# An antibody Fv meets a NusG-like domain

Let us begin with a tryptophan. It sat on a strand of our target, the NusG-like N-terminal domain-containing protein from Dehalococcoides mccartyi, and offered its broad ring to an antibody Fv. Every structure and outcome I describe came from computational prediction, and none was measured.

Here was the target: MTVKQKNWYVVHTYSGHEERVRKGLEERIKSMDAEDDIERVVLPTEEEVEVKNGQRRTIRKKILPGYVLVQMNMNDKSWTIVRNTPGVTGL

And here was the starting Fv: VH: EVQLVESGGGLVQPGGSLRLSCAASGFTDSLSETHWVRQAPGKGLEWVAYIFPLVGTTDYADSVKGRFTISADTSKNTAYLQMNSLRAEDTAVYYCARRPIIVLGEPPENYMYWGQGTLVTVSS VL: DIQMTQSPSSLSASVGDRVTITCRASQDVYNFFAWYQQKPGKAPKLLIYSASTLQSGVPSRFSGSGSGTDFTLTISSLQPEDFATYYCQQYDGTRLTFGQGTKVEIK

Co-folded model of the target and the binder:
Amino acid sequence: MTVKQKNWYVVHTYSGHEERVRKGLEERIKSMDAEDDIERVVLPTEEEVEVKNGQRRTIRKKILPGYVLVQMNMNDKSWTIVRNTPGVTGL
Amino acid sequence: EVQLVESGGGLVQPGGSLRLSCAASGFTDSLSETHWVRQAPGKGLEWVAYIFPLVGTTDYADSVKGRFTISADTSKNTAYLQMNSLRAEDTAVYYCARRPIIVLGEPPENYMYWGQGTLVTVSS
Amino acid sequence: DIQMTQSPSSLSASVGDRVTITCRASQDVYNFFAWYQQKPGKAPKLLIYSASTLQSGVPSRFSGSGSGTDFTLTISSLQPEDFATYYCQQYDGTRLTFGQGTKVEIK
């Protein structure tokens, strides 16, 4: 039996709090011993070329402002961890 | 109206290559998962591969790993399946399917949309 | 991979019959589960998703039930257009897997 690859869920956050929520989730996952249920927390970004002061540079921009991605099994434990993380909204 | 259109199927000899395309229209986002599912003549459905552009992840069925490569051009809302080292057992209708992004706390309107398929025949 | 086992592999039935098809997943898939209908030469058509939610445009004679590992598709009164092959499918995870199919034939 191969291990099930967990689904990805989009989690709404207050705008500008995405990194804070990601860190808060990661801390709660560890403190509540939930690594078997919540595998990854990702803030999706893409590379973009920006011209500033006549210089070209590569930056990383958030693809979905106001959202964080979570790869997890859906159950009461994982739901509760996500719902109760400061900065998560809409739950 | 949501539509998925596969193209690129055809007849190819064993060991050959083909590139399938899955063009999407009518979707509100271009970052959702695209899956390829195939059906050999007279057989059931077999998942082949997926790409999730939002995260940048891919995965493959064991039967095609190392031979097939899935990719996406999100600016064109199109996914591709590059099939190399083709074998007779790869003969199938290849369907693409799009799984909408799952937003926690919101039910999806439709869990998955399907194309009409493109036939790949691998024979000498 | 999550194995999906359908029963029966085939059945014969008459118009008006109640038809029941079952599917067992090798592990808990919660309600991330769907039923499809497929006619020869056509792509699969979604009937039921989330285990029991009827897809828009699908007749109410189709219903789905179950959760976790055991799922059932019921056709309350079989119609001529319902003779087809039916597939169960799980989507609890990134890898999709399908049952082997159930062929419903006219008796």

I mark antibody residues HC or LC, for heavy or light chain, and numbering runs sequentially along each chain.

That tryptophan was target W8, and at the start CDR-H2 lay against it. CDR-H3 formed backbone hydrogen bonds with target V10 on the same strand, while CDR-L3 met the target's N-terminal loop. From there a script chose mutations, and each step was compared with the best design so far, which I call the reference.

## 1. HC position 54

We began in CDR-H2, with L to V at HC position 54. The leucine had rested against target P44, L64 and L69.

Where this mutation was made, predicted affinity climbed sharply, and the variant became the reference. Valine kept only target P44, but HC L31 now reached target L64, and HC I101 gained target W8 and Y9, although HC L104 lost target L91. Perhaps the shorter side chain let the neighbouring loops settle closer.

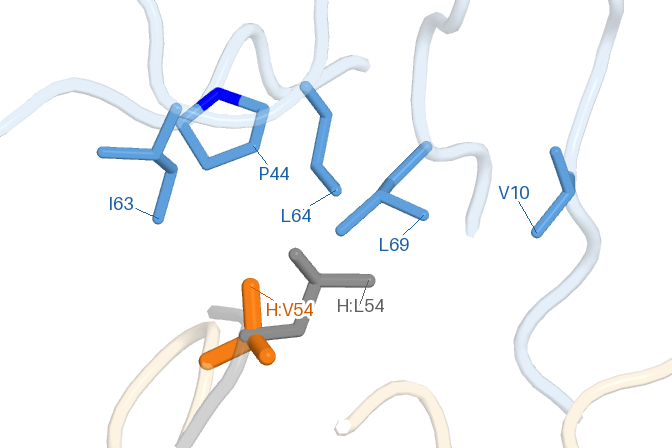
L (gray) to V (orange) at HC position 54, with target P44, L64 and L69 in blue. Here and below, any dashes link polar atoms that lie close in one sampled model; only those that persist from model to model count as bonds in the text.

## 2. LC position 30

Next came Y to N at LC position 30, in CDR-L1, where the tyrosine had only grazed target M74 and N75.

Swapping in asparagine left a predicted binder about as good, and the reference stood. The new residue still brushed target M74, so the ring had probably contributed little.

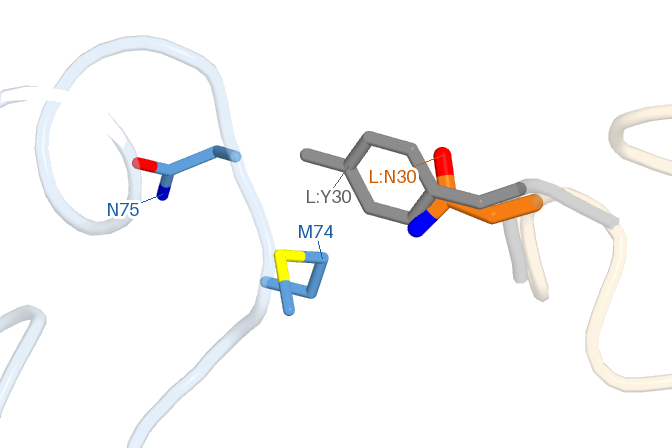
Y to N at LC position 30, with target M74 and N75.

## 3. LC position 92

Now consider D to Y at LC position 92, in CDR-L3. The aspartate had formed a salt bridge with target K4.

With this mutation, modelled recognition of the target improved, and we had a new reference. Tyrosine lay against target V3, N73 and M74, hydrogen-bonded to the M74 backbone, and used its own backbone to bond with target N7. That broader fit apparently outweighed losing the salt bridge, the bond from LC G93 to target N7, and HC L104's contacts with target V11 and M72.

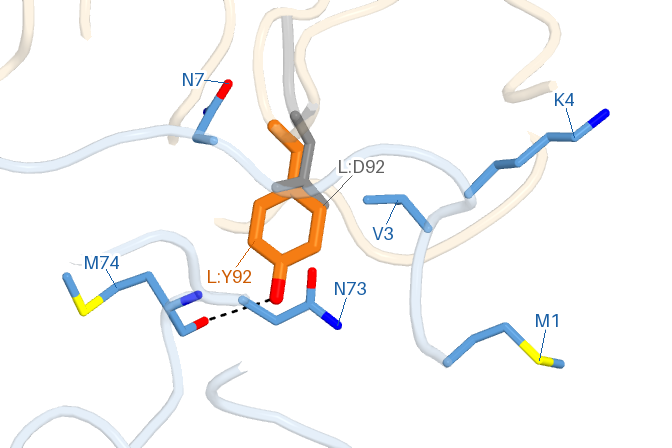
D to Y at LC position 92, with target V3, K4, N7, N73 and M74.

## 4. HC position 52

Back in CDR-H2, the mutation was F to A at HC position 52. The phenylalanine had leaned on target W8 and L69.

Carrying alanine, the Fv was predicted to bind far more weakly than the reference, so phenylalanine stayed. Alanine scarcely reached target W8 and lost L69. A methyl group presumably could not cover the hydrophobic surface that the ring had buried.

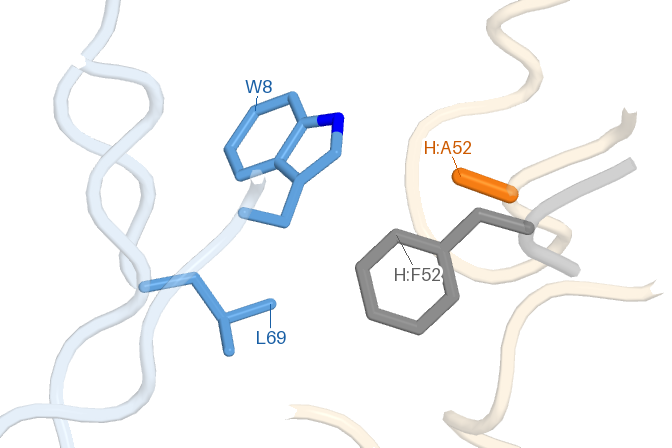
F to A at HC position 52, with target W8 and L69.

## 5. HC position 57

Further along that loop came T to S at HC position 57, where threonine had skimmed target W8 and R40.

Where serine stood in, computed affinity was roughly preserved, and the reference was kept. Serine settled against target W8, and HC V55 gained target V42. The threonine's methyl group seemed dispensable.

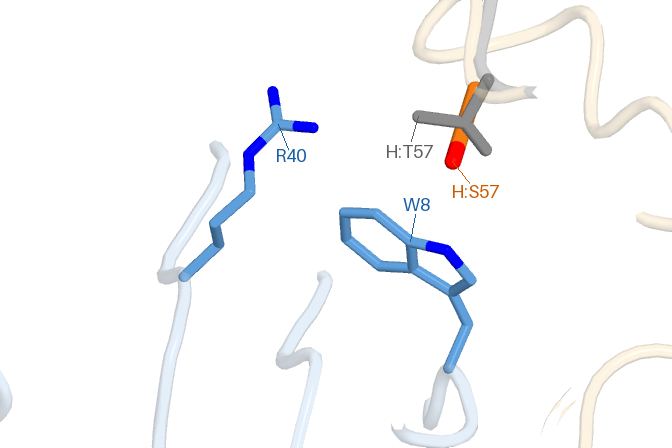
T to S at HC position 57, with target W8 and R40.

## 6. HC position 31

This step took us to CDR-H1, with L to G at HC position 31. Recall that this leucine had come to rest on target L64.

Swapping in glycine left a weaker predicted binder, so leucine was retained. Glycine made no lasting contact with the target. The lost hydrophobic contact was the likely cost, perhaps along with a looser loop.

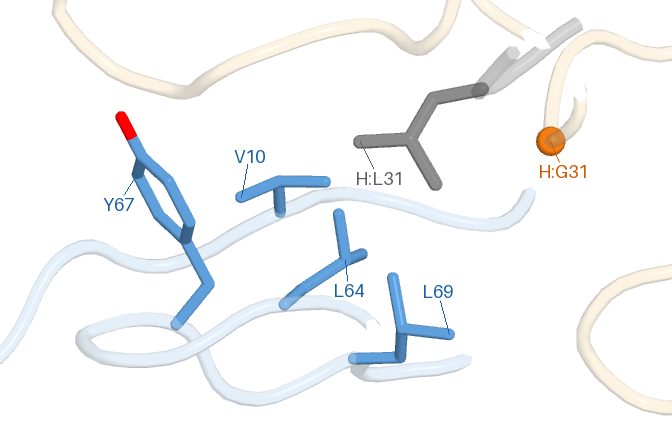
L to G at HC position 31, with target V10, L64, Y67 and L69.

## 7. HC position 55

Then came V to F at HC position 55, in CDR-H2. The valine had sat against target W8.

Once this mutation was made, predicted recognition deteriorated badly, and the reference held. The complex could not be modelled with confidence, so I have no new contacts to offer. My guess is that the ring was too bulky for the space beside the tryptophan.

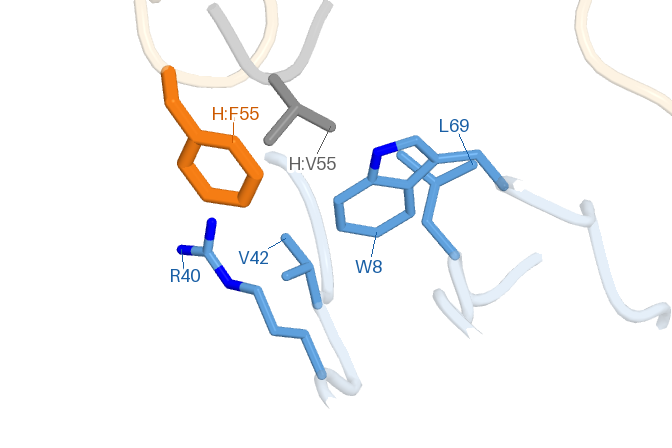
V to F at HC position 55, with target W8, R40, V42 and L69.

## 8. HC position 55

The same valine, against target W8, featured again in V to I at HC position 55.

Carrying isoleucine, the Fv was expected to bind far more weakly than the reference, and valine stayed. Isoleucine still touched target W8. Elsewhere, LC Q27 lost target M1, and LC T94 traded its backbone hydrogen bond to target N7 for simple contact. One extra carbon may have nudged the whole Fv, though the contacts hardly explained so large a drop.

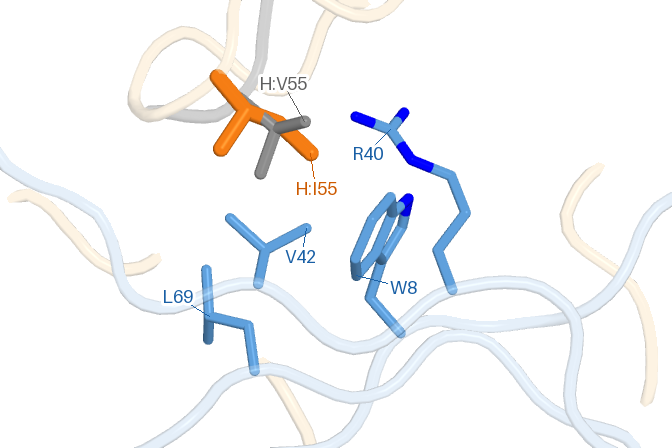
V to I at HC position 55, with target W8, R40, V42 and L69.

## 9. HC position 102

In CDR-H3 we had I to G at HC position 102. The isoleucine had lain on target Y9 while its backbone paired with that of target V10.

Where glycine was introduced, predicted affinity fell steeply, and the mutation was dropped. No reliable arrangement of the complex emerged. Glycine can still form backbone hydrogen bonds, so I suspect the side chain had both covered the tyrosine and kept the loop extended for pairing.

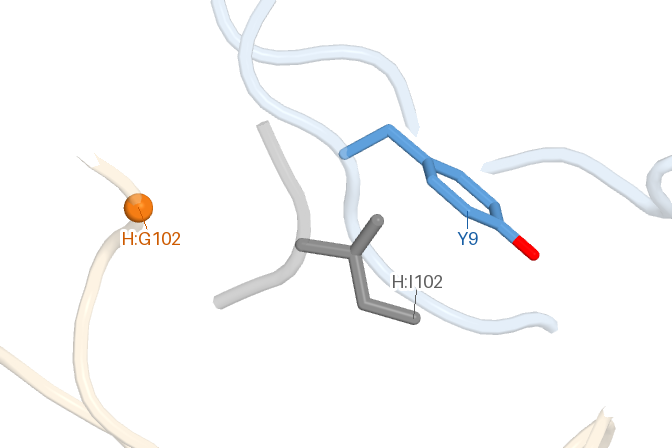
I to G at HC position 102, laid onto the earlier design's pose, with target Y9.

## 10. LC position 94

Now take T to P at LC position 94, in CDR-L3. The threonine's backbone had hydrogen-bonded to target N7 and to the backbone of target Q5.

Swapping in proline left an about equally good binder in the prediction, and the reference was unchanged. Those bonds disappeared, as did LC Q27's contact with target M1, but the ring nestled against target Q5, K6 and N7. Packing and rigidity may have made up the difference.

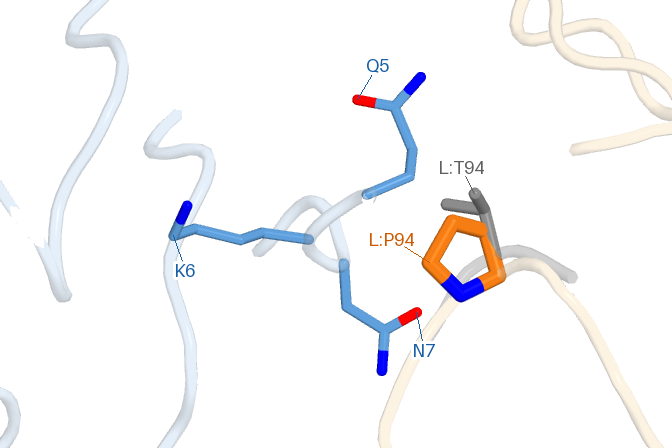
T to P at LC position 94, with target Q5, K6 and N7.

## 11. LC position 95

Next door came a charge reversal, R to D at LC position 95. The arginine had made no consistent contact with the target.

With the charge reversed, modelled recognition continued much as before, so arginine remained. Aspartate touched target K4 and hydrogen-bonded to its backbone, while HC Y50 and HC T58 gained bonds to target Q5. Contacts from LC Q27 to target M1 and LC Y92 to target V3 were lost, suggesting that the target's N-terminal loop had simply rearranged.

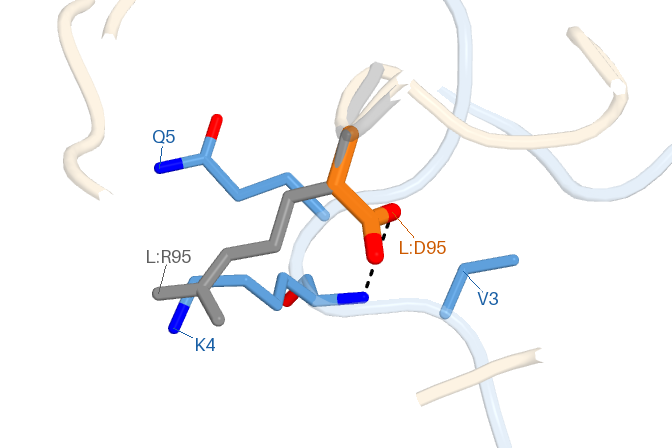
R to D at LC position 95, with target V3, K4 and Q5.

## 12. HC position 103

We returned to CDR-H3 for V to I at HC position 103, where valine had rested on target V10.

Carrying isoleucine, the Fv was predicted to bind about as well as the reference, which stayed in place. The longer side chain kept target V10 and reached H12, while LC Q27 lost target M1. There seemed to be room for an extra carbon here, but little reward.

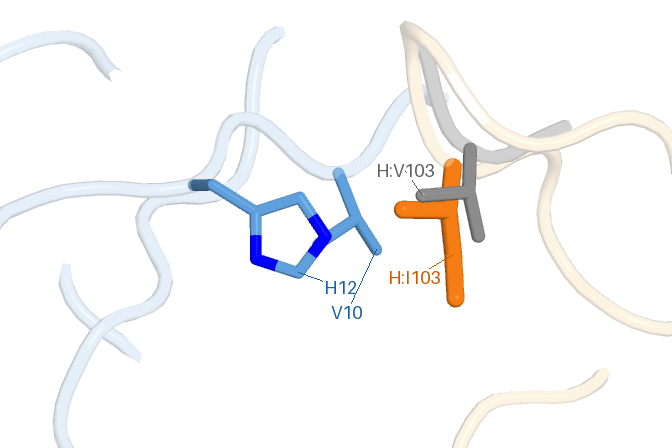
V to I at HC position 103, with target V10 and H12.

## 13. HC position 55

This step was V to Y at HC position 55, again replacing the CDR-H2 valine that touched target W8.

Where tyrosine went in, computed affinity dropped a long way, and valine was kept. The Fv could not be placed on the target with any certainty. Phenylalanine, isoleucine and tyrosine all exceed valine in size, so crowding was the simplest inference.

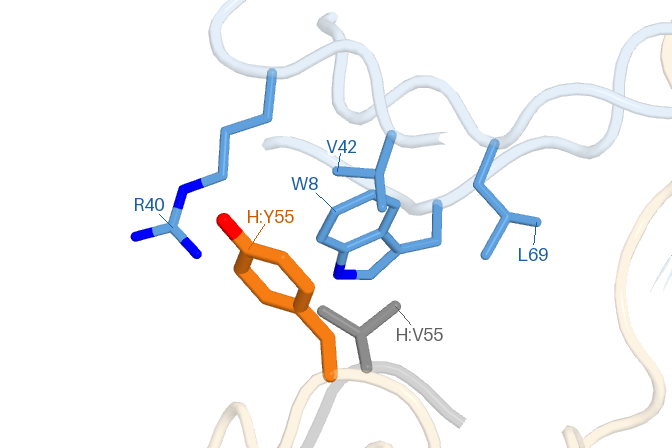
V to Y at HC position 55, with target W8, R40, V42 and L69.

## 14. LC position 92

Then came Y to E at LC position 92. This CDR-L3 tyrosine had touched target V3, N73 and M74, with hydrogen bonds to N7 and M74.

Swapping in glutamate left a far weaker predicted binder, so tyrosine stayed. Glutamate kept the backbone bond to target N7 and restored the salt bridge to K4, but lost the ring's contacts. As with aspartate, a charge pair, probably exposed to water, seemed a poor substitute for aromatic packing.

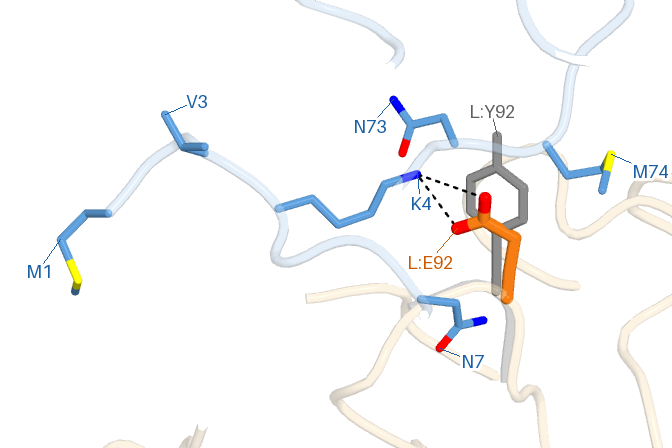
Y to E at LC position 92, with target V3, K4, N7, N73 and M74.

## 15. LC position 32

In CDR-L1 the mutation was F to L at LC position 32. The phenylalanine had pressed against target Y9 and M74.

With leucine in place, predicted recognition was essentially unaltered, and the reference stood. Leucine only brushed target N7 and Y9, while HC L104 regained target M72. That gain may have compensated, or the ring may have mattered less than its contacts suggested.

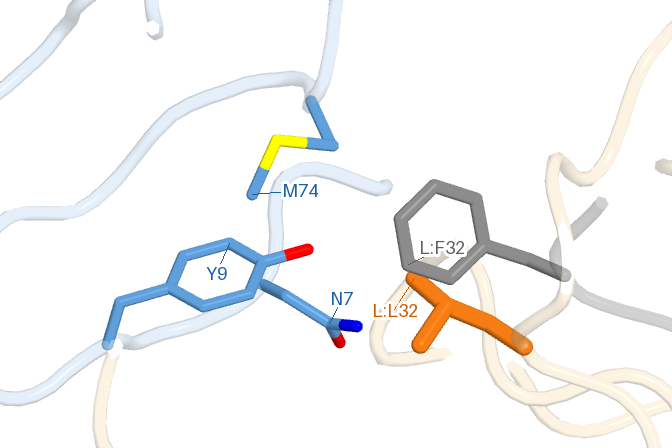
F to L at LC position 32, with target N7, Y9 and M74.

## 16. LC position 93

Now consider G to N at LC position 93, in CDR-L3. The glycine had lightly touched target V3, Q5 and N7.

Carrying asparagine, the Fv was expected to bind much like the reference, so glycine remained. Asparagine met target M1 and Q5, HC D59 shifted from target Q5 to K4, and LC T94 bonded to the K4 backbone, but LC Y92 lost target V3. These exchanges apparently balanced out.

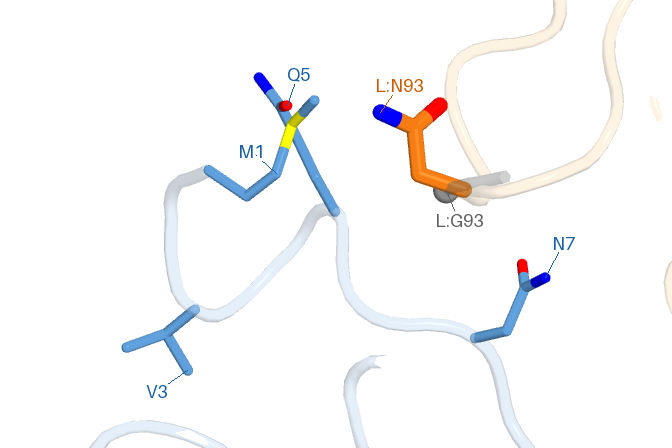
G to N at LC position 93, with target M1, V3, Q5 and N7.

## What this target wanted

The best design carried L to V at HC position 54 and D to Y at LC position 92. It was predicted to bind far better than the start, with a confidently modelled interface.

Here was its sequence: VH: EVQLVESGGGLVQPGGSLRLSCAASGFTDSLSETHWVRQAPGKGLEWVAYIFPVVGTTDYADSVKGRFTISADTSKNTAYLQMNSLRAEDTAVYYCARRPIIVLGEPPENYMYWGQGTLVTVSS VL: DIQMTQSPSSLSASVGDRVTITCRASQDVYNFFAWYQQKPGKAPKLLIYSASTLQSGVPSRFSGSGSGTDFTLTISSLQPEDFATYYCQQYYGTRLTFGQGTKVEIK

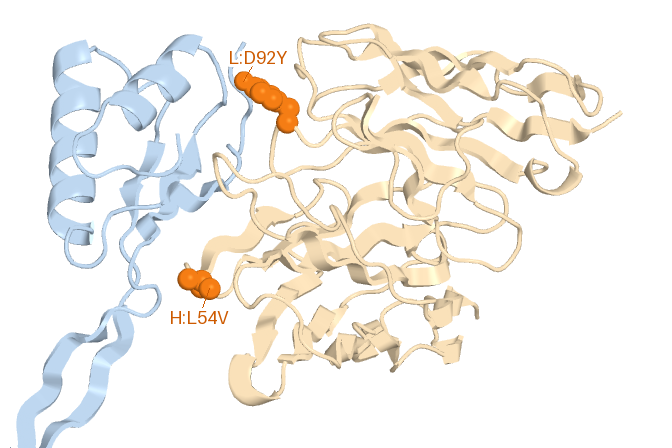
The whole final complex, with the target pale blue, the Fv pale orange and the side chains that differ from the start as orange spheres.

So what should you take home? Around target W8, the predictions favored closely fitted hydrophobic residues: an aromatic ring at HC 52, valine over leucine at HC 54, and valine at HC 55. Nearby, they favored HC L31 against target L64.

Along target Y9 and V10, the best model paired the backbones of HC I102 and HC L104 with the target strand and covered it with aliphatic side chains. At LC 92, the predictions favored a tyrosine reaching target N73 and M74. The mutations at HC 57 and 103 and at LC 30, 32, 93, 94 and 95 made little difference, even when they added contacts.

The things to avoid, by these predictions, were anything larger than valine at HC 55, alanine at HC 52, glycine at HC 31 or 102, and an acidic residue at LC 92.